# Fitting a minibinder to a cysteine hydrolase from Dyella

How does a small helical protein hold on to a surface where charged and nonpolar side chains lie close together? Covering nonpolar groups releases water and generally favors binding, but covering a charge is costly unless it finds a partner. This site on an isochorismatase family cysteine hydrolase from Dyella poses both problems to an 83-residue minibinder.

Target sequence: MVQPHRQALLIVDVFNDFRFEGGVELAERFRRAIPSIALLREHCRGWGVPVIYVNDNFDCWHEDLTGVIAYTREVGHPVSREAADALMPSHQDVRLLKSRHSAFYRTQLPALLEHLLTEELILAGIAGDACVLSTAMDAHVHGYKVVVARDAIASQTDARNRRALEHLGEALGVATPSVGELVNRGPREGRR

Starting binder sequence: SERLRREIRRVAQRLLRAIEAAQESEEPVEDLMAAVMAFIELLRAYRSGASEEEVDEALAKVRRLAESPEFADLFRDVRDLRR

Predicted complex (target, then binder):
């Protein structure tokens, strides 16, 4: 029996300052993914699938996610503001901070997913070949079924993004549907 | 209502196709973003139990954005390739 509440949407590092080597290139690619991420999030909300943000703290150890978002709006690329406007968490969303690539590494995410009885993770965010990839690998090791929405991630270049998606599919057996494919399929549509 | 549910589904499908086309054509995503954000507001209104009138107004807004000349150019390229 599959229930919509056994899935969770994980949105990784969408509030970003882009102040690192390759950051501008990543911001440009990420801008194209923002509509997909926003639409995926809204459909997940409608399905009753929990939405979980896990975001790098950008060395703002004294802040919560709201403070990190404010930091990225102030010092980041213009796309940082666009992401804040389009992807701001609602009061019902879970908001976690991380300090390394993987959303699992020394965060509350494992405990939260156990509490939610999560079986499948849908991943979106940036970078596809860095934090998203690392998080997908850890999720797989922890025994979760992993789905990466291929048009809801971005990497520094399109070639890097394609390689990350290929690796996820070939090495980990991770499904990489488009947001359109996910929306059309629905939250398991009661086939069982 | 069932009518509103069907219309919302149709608009969602149109937007999803536009997203795929935009990624293939390298078109600017600005008009697409506006349409997607309007659709999100429509979904929120519908799910929160807003009046049929309010939902119809939100739906009309999404349709106007999806039928703008800039947005229509995106769909035209996709249709031409499939013919």
């Amino acid at each position: 029996m599959v229930q919509p509440h056994r899935q969770a949407l994980l949105i990784v590092d969408v509030f970003n300052d882009f102040r690192f080597e390759g950051g501008v290139e990543l911001a440009e690619r990420f801008r194209r993914a923002i509509p997909s991420i926003a639409l995926l999030r809204e459909h997940c909300r409608g399905w009753g699938v929990p939405v979980i943000y896990v975001n790098d703290n950008f060395d703002c150890w004294h802040e919560d996610l709201t403070g990190v978002i404010a930091y990225t709006r102030e010092v980041g690329h213009p796309v940082s503001r666009e992401a804040a406007d389009a992807l701001m968490p609602s009061h019902q969303d879970v908001r976690l901070l991380k300090s390394r690539h993987s959303a699992f590494y020394r965060t509350q995410l494992p405990a939260l997913l156990e509490h939610l009885l999560t079986e499948e993770l849908i991943l979106a965010g940036i970078a596809g070949d860095a934090c998203v990839l690392s998080t997908a690998m850890d999720a797989h090791v922890h025994g979760y079924k992993v789905v990466v929405a291929r048009d809801a991630i971005a990497s520094q270049t399109d070639a890097r993004n394609r390689r990350a998606l290929e690796h996820l599919g070939e090495a980990l057996g991770v499904a990489t549907p488009s947001v359109g494919e996910l929306v059309n399929r629905g939250p398991r549509e009661g086939r069982r | 209502s069932e009518r509103l549910r069907r219309e919302i589904r149709r608009v969602a499908q149109r937007l999803l196709r536009a997203i795929e086309a935009a990624q293939e054509s390298e078109e600017p995503v600005e008009d697409l973003m506006a349409a997607v954000m309007a659709f999100i507001e429509l979904l929120r209104a519908y799910r929160s139990g807003a009046s049929e009138e309010e939902v119809d107004e939100a739906l009309a807004k999404v349709r106007r954005l999806a039928e703008s000349p800039e947005f229509a150019d995106l769909f035209r390229d996709v249709r031409d390739l499939r013919r």

All structures and outcomes here are model predictions, and experiments might show something different. A script chooses the mutations, always in the binder. Each trial is built on and compared with the baseline, the best design so far.

## Trial 1: L43V

Q: What happens when L43V shortens a side chain in binder helix 2?

A: Predicted affinity stays about the same. L43 only grazes target E42 and H43, and valine makes no lasting contact, so there seems to be little to lose. The baseline is unchanged.

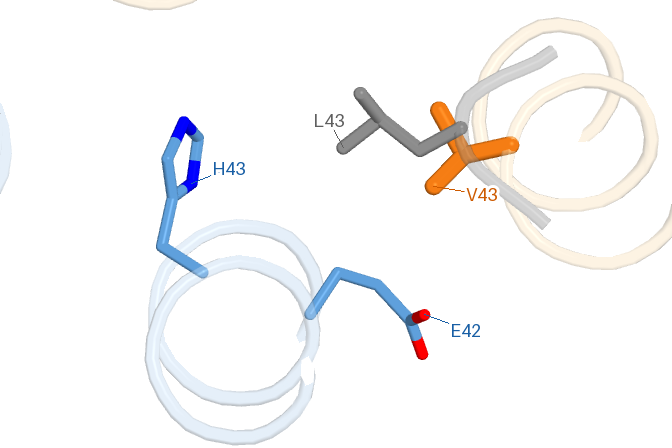
L43V near target E42 and H43, with the old side chain gray, the new one orange and target residues blue, as in all close-ups. The close-ups each come from a single predicted structure, whose polar contacts are dashed; the text follows the consensus of the predictions, so the two can differ.

## Trial 2: Q23H/E27Y/I40K

Q: How does Q23H/E27Y/I40K, spanning both binder helices and their connecting loop, fare?

A: Predicted affinity falls sharply, and the complex cannot be modelled with confidence. In the baseline, Q23 brushes target S36 and D151, E27 has no regular partner, and I40 rests against target A38 and E42. Putting a charge in place of that packed isoleucine is a plausible cause, though the three mutations cannot be separated.

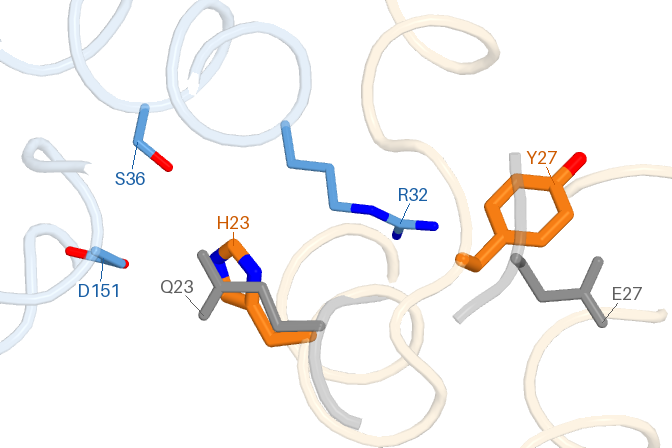
Q23H and E27Y, laid onto the earlier design's pose, with target R32, S36 and D151.

## Trial 3: E26Q/E30P/I40R

Q: What does E26Q/E30P/I40R do in the binder's loop and helix 2?

A: It brings a large predicted loss, again without a reliable pose. E26 and E30 lie lightly against target R32 and R31, respectively, and both lose their negative charge. Proline also restricts the backbone. As in trial 2, a positive residue replaces I40, which suggests, without proving, that this position prefers nonpolar packing.

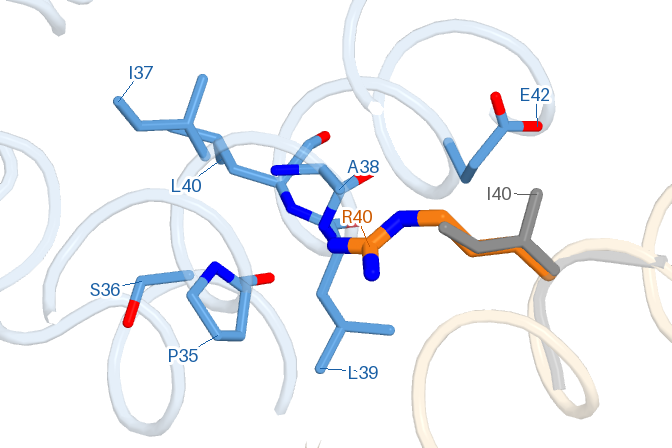
I40R, laid onto the earlier design's pose, with target residues including A38, L39 and E42.

## Trial 4: L16S/E26D

Q: What comes of L16S/E26D, which shortens side chains in helix 1 and the loop?

A: Predicted affinity rises substantially, and this becomes the baseline. L16 packs against target L39, V179, G180 and V183, whereas serine hydrogen-bonds to target D151 and the G180 backbone. D26 turns a glancing contact with target R32 into a salt bridge.

Elsewhere, binder R9 settles against target V183 and N184 and binder A12 against V183, while binder M37 leaves target A86. The new contacts may outweigh the lost packing, but neither mutation can be credited alone.

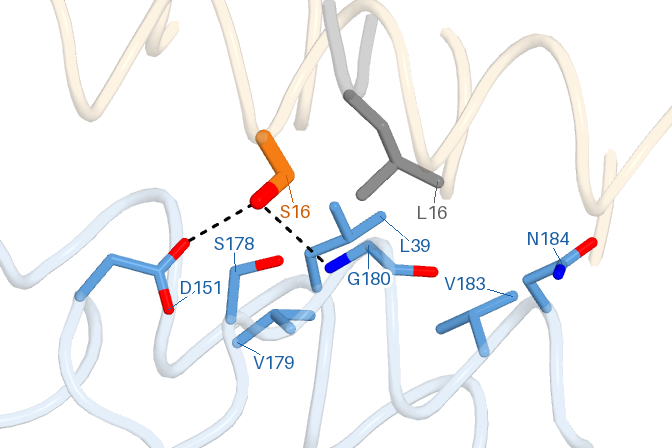
L16S with target residues including L39, D151, V179, G180 and V183.

## Trial 5: E20K/E27A

Q: How does E20K/E27A, reversing a charge in helix 1 and removing one in the loop, turn out?

A: This is a far poorer predicted binder, with no dependable pose. Baseline E20 forms a salt bridge with target R150, despite lying beside the negative target D151, while E27 only skims target R32. Lysine would face R150 with a like charge, making it the likelier culprit.

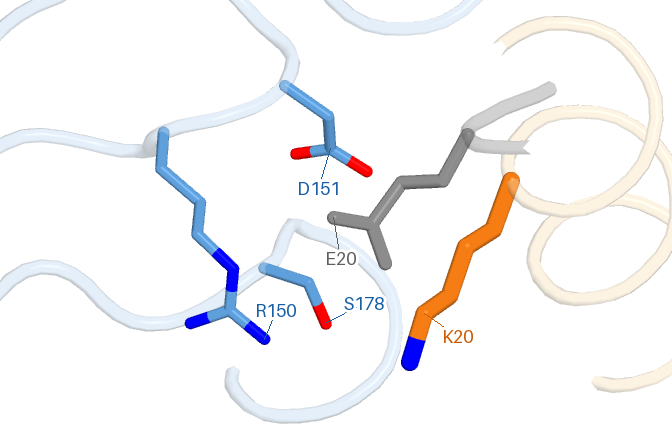
E20K with target R150, D151 and S178.

## Trial 6: I19T

Q: What is the effect of I19T in helix 1?

A: Predicted affinity decreases steeply. Threonine packs against target P35 and S36 just as isoleucine does, so the local contacts alone do not explain it. Binder R9 and A12 lose their hold on target V183, however, and binder E20 approaches the like-charged target E181. The smaller, more polar side chain may seat the helix less well.

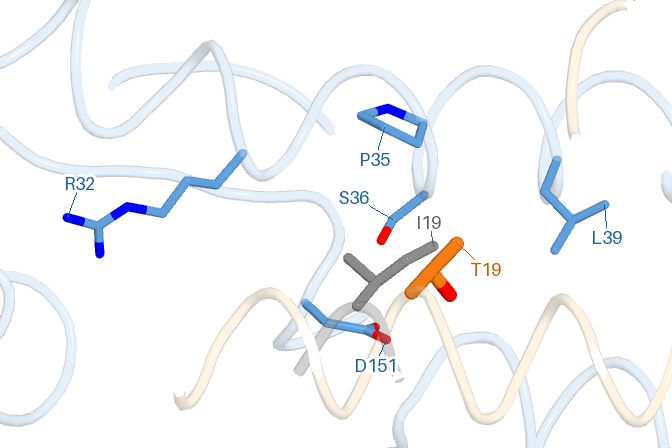
I19T with target R32, P35, S36, L39 and D151.

## Trial 7: E7R/A22S/Q23R

Q: What follows from E7R/A22S/Q23R, all in helix 1?

A: Predicted affinity is essentially unchanged, and the baseline stays. Position 7 remains off the interface. Residue 22 gains a backbone hydrogen bond to target R32. Q23 hydrogen-bonds to the backbones of target R32 and D151, while arginine reaches those of D151 and I153. Binder M37 regains target A86, but binder D26 and V29 let go of R32, so gains and losses may cancel.

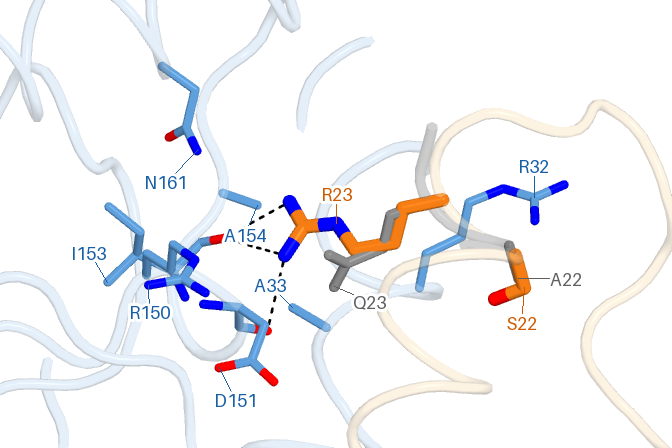
Q23R and A22S with target residues including R32, D151 and I153.

## Trial 8: Q13M

Q: What does Q13M do in helix 1?

A: It gives a predicted gain and joins the baseline. Glutamine lies against target G180 and N184, and methionine keeps those contacts while adding target E181. Its flexible, nonpolar side chain may cover this surface at a lower cost in shed water. Binder E20 also no longer crowds the like-charged target D151.

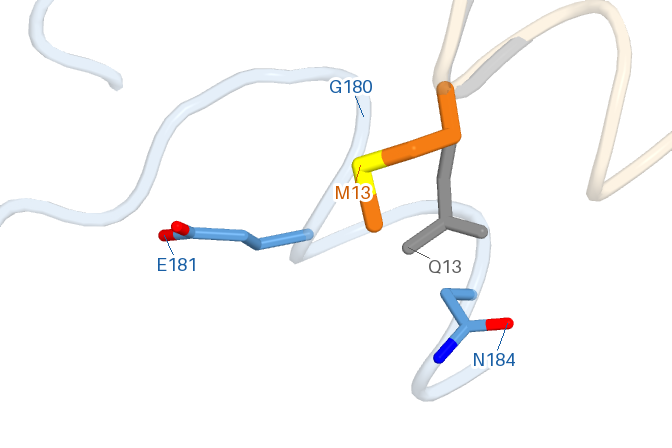
Q13M with target G180, E181 and N184.

## Trial 9: E27Q/R47P

Q: How does E27Q/R47P, in the loop and helix 2, compare?

A: The pair is expected to hurt considerably. Q27 gains a backbone hydrogen bond to target R32, which E27 only brushes. But R47 hydrogen-bonds to the backbone of target E42 and rests on target G46, and proline does neither. Lacking an amide hydrogen, proline may also disrupt the helix, so it is the stronger suspect.

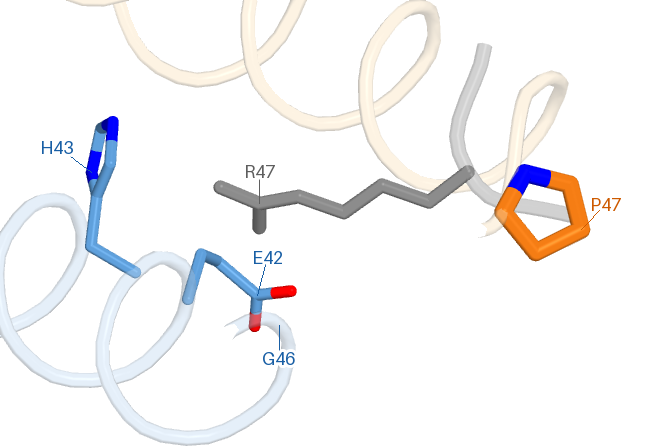
R47P with target E42, H43 and G46.

## Trial 10: E20D/E27D/M37V

Q: What happens when E20D/E27D/M37V shortens three binder side chains?

A: Predicted affinity falls a long way, leaving no trustworthy pose. In the baseline, E27 and M37 make only slight contact with target R32 and A38, respectively, whereas E20 pairs with target R150. Aspartate keeps the charge but may lack the reach. Aspartate and valine are also weaker helix formers than the residues they replace.

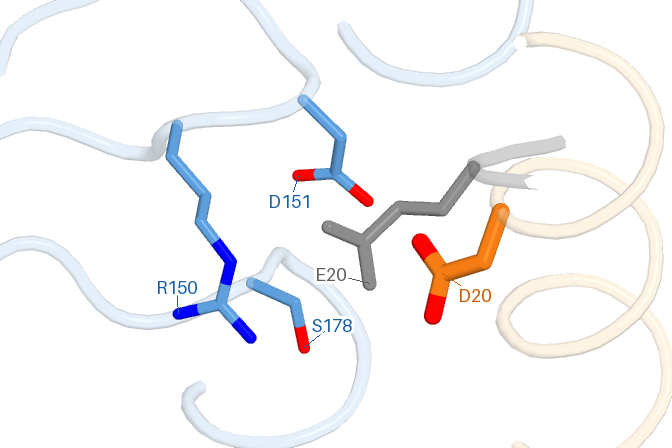
E20D with target R150, D151 and S178.

## Trial 11: Q23H/M37E/L43G

Q: What does Q23H/M37E/L43G do across the two helices?

A: The result is a large predicted loss, and the binder cannot be placed confidently. Histidine may not reproduce the hydrogen bonds from Q23 to the backbones of target R32 and D151. M37E puts a charge near target A38, while L43G removes a side chain that now packs against target E42 and may loosen helix 2. Any of these could contribute.

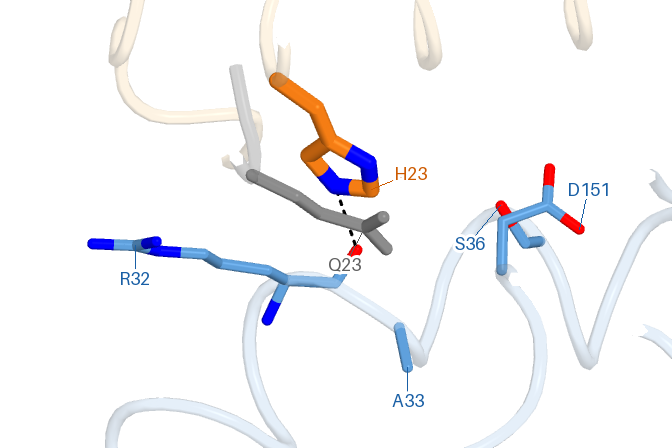
Q23H with target R32, A33, S36 and D151.

## Trial 12: A12E/S16L/E30D

Q: What comes of A12E/S16L/E30D, which changes both helices?

A: Predicted affinity increases greatly, making this the new baseline. Position 12 trades packing on target V183 for a hydrogen bond to target H43. Leucine gives up the serine's hydrogen bonds and again covers target L39, V179, G180 and V183. D30 forms a salt bridge with target R31, where E30 has no steady partner.

Binder A22 and Q23 gain backbone hydrogen bonds to target R32 and R29, respectively, although binder R9 and M13 lose packing. Since both leaving and restoring leucine accompany predicted gains, its value may depend on the accompanying mutations.

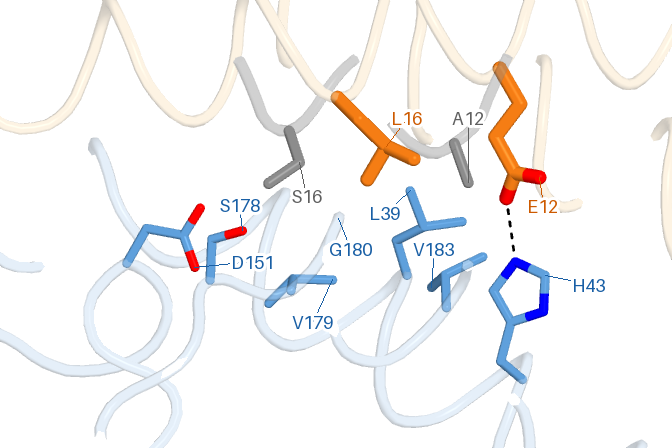
S16L and A12E with target residues including L39, H43, V179, G180 and V183.

## Trial 13: I19V/D30E/V36L

Q: How do the conservative helix mutations I19V/D30E/V36L fare?

A: They make a much poorer predicted binder. E30 keeps the salt bridge to target R31, and L36 still packs against target P35. V19, however, scarcely reaches target S36 and D151, where isoleucine packs. Binder L16 loses target V179 and V183, and binder E20 loses target R150. As with threonine, a smaller residue 19 may unsettle helix 1, though it is not isolated here.

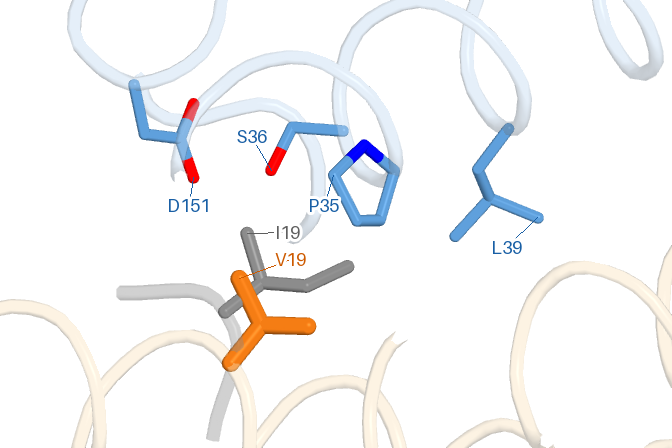
I19V with target P35, S36, L39 and D151.

## Trial 14: E20Q/D26N

Q: What happens when E20Q/D26N turns acids in helix 1 and the loop into amides?

A: Predicted affinity decreases. Q20 loses the salt bridge to target R150 and finds no replacement. D26, paired with target R29 in this baseline, becomes an asparagine that hydrogen-bonds to target R32. Binder L16 also slips off target V183. Shape changes little, suggesting that charge matters at one or both positions.

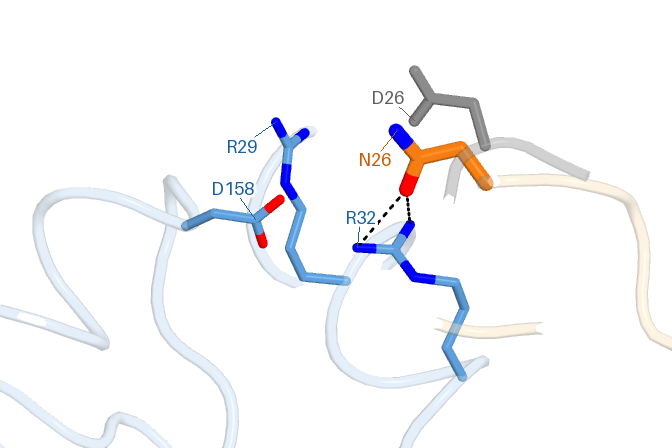
D26N with target R29, R32 and D158.

## Trial 15: I19N/L43W

Q: What does I19N/L43W, one mutation in each helix, do?

A: Predicted affinity falls heavily. Asparagine replaces packing against target S36 and D151 with a hydrogen bond to S36, while tryptophan, like leucine, hardly meets the target. Binder D26 gains a salt bridge to target R32, but binder L16 loses target L39 and V179, and binder E20 loses target R150. This again fits a need for nonpolar bulk at position 19.

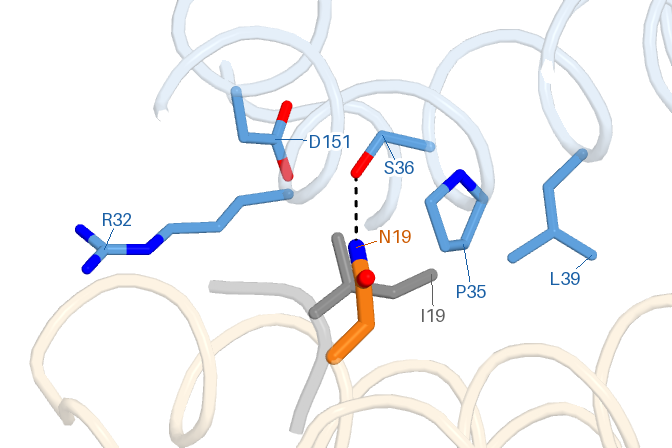
I19N with target R32, P35, S36, L39 and D151.

## Trial 16: L16F/Q23E/E24F

Q: How does L16F/Q23E/E24F, in helix 1 and the loop, turn out?

A: It gives a predicted loss. F16 covers the same target residues as leucine. E23 loses the glutamine's hydrogen bonds to target R29 and R150 and brings a negative charge near target D151. F24 abandons the salt bridge to target R162, and binder E20 and D26 lose their salt bridges too. The missing polar contacts seem a likelier cause than the ring at position 16.

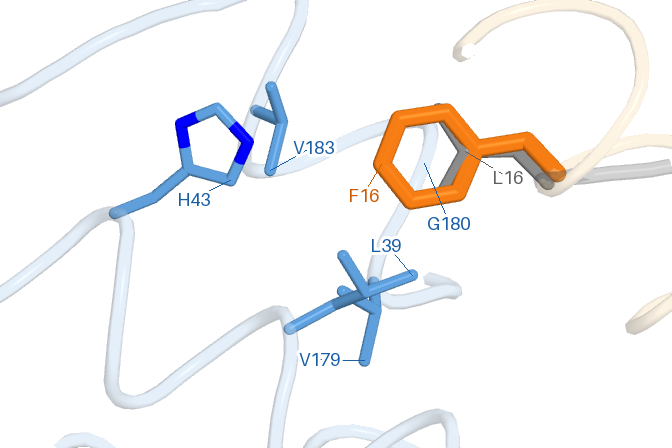
L16F with target L39, H43, V179, G180 and V183.

## The best design

The design from trial 12 is the best overall. It differs from the start by A12E/Q13M/E26D/E30D, has a confidently modelled interface and is a far better predicted binder.

Final binder sequence: SERLRREIRRVEMRLLRAIEAAQESDEPVDDLMAAVMAFIELLRAYRSGASEEEVDEALAKVRRLAESPEFADLFRDVRDLRR

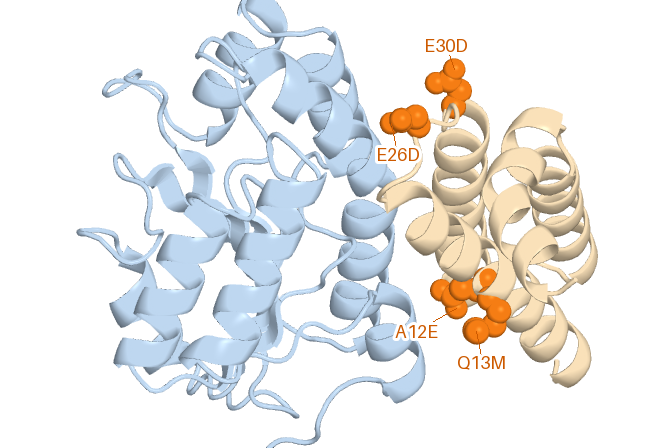
The whole final complex, with the target pale blue, the binder pale orange and side chains that differ from the start as orange spheres.

## What this target wants from a binder

The predictions favor nonpolar packing bordered by acidic side chains. Binder L16 covers target L39, V179, G180 and V183, though serine also works in one modelled combination. Binder I19 sits against target S36 and D151 and appears to need its full size. In helix 2, M33, V36, F39 and I40 cover the target stretch from I34 to E42. Methionine is favored over glutamine at position 13, although it has no steady contact in the final model.

Around this packing, binder E20, E24, D26 and D30 pair with target R150, R162, R29 and R31, respectively. Binder E12 hydrogen-bonds to target H43, binder R44 pairs with target E42, and the binder's backbone in and beside the loop bonds to target R29 and R32.

The clearest thing to avoid is a smaller or polar residue at binder position 19. With less certainty, because those mutations come in groups, the predictions also disfavor replacing E20, stripping acids from the loop, putting a positive charge at 40 or histidine at 23, and placing proline or glycine in helix 2.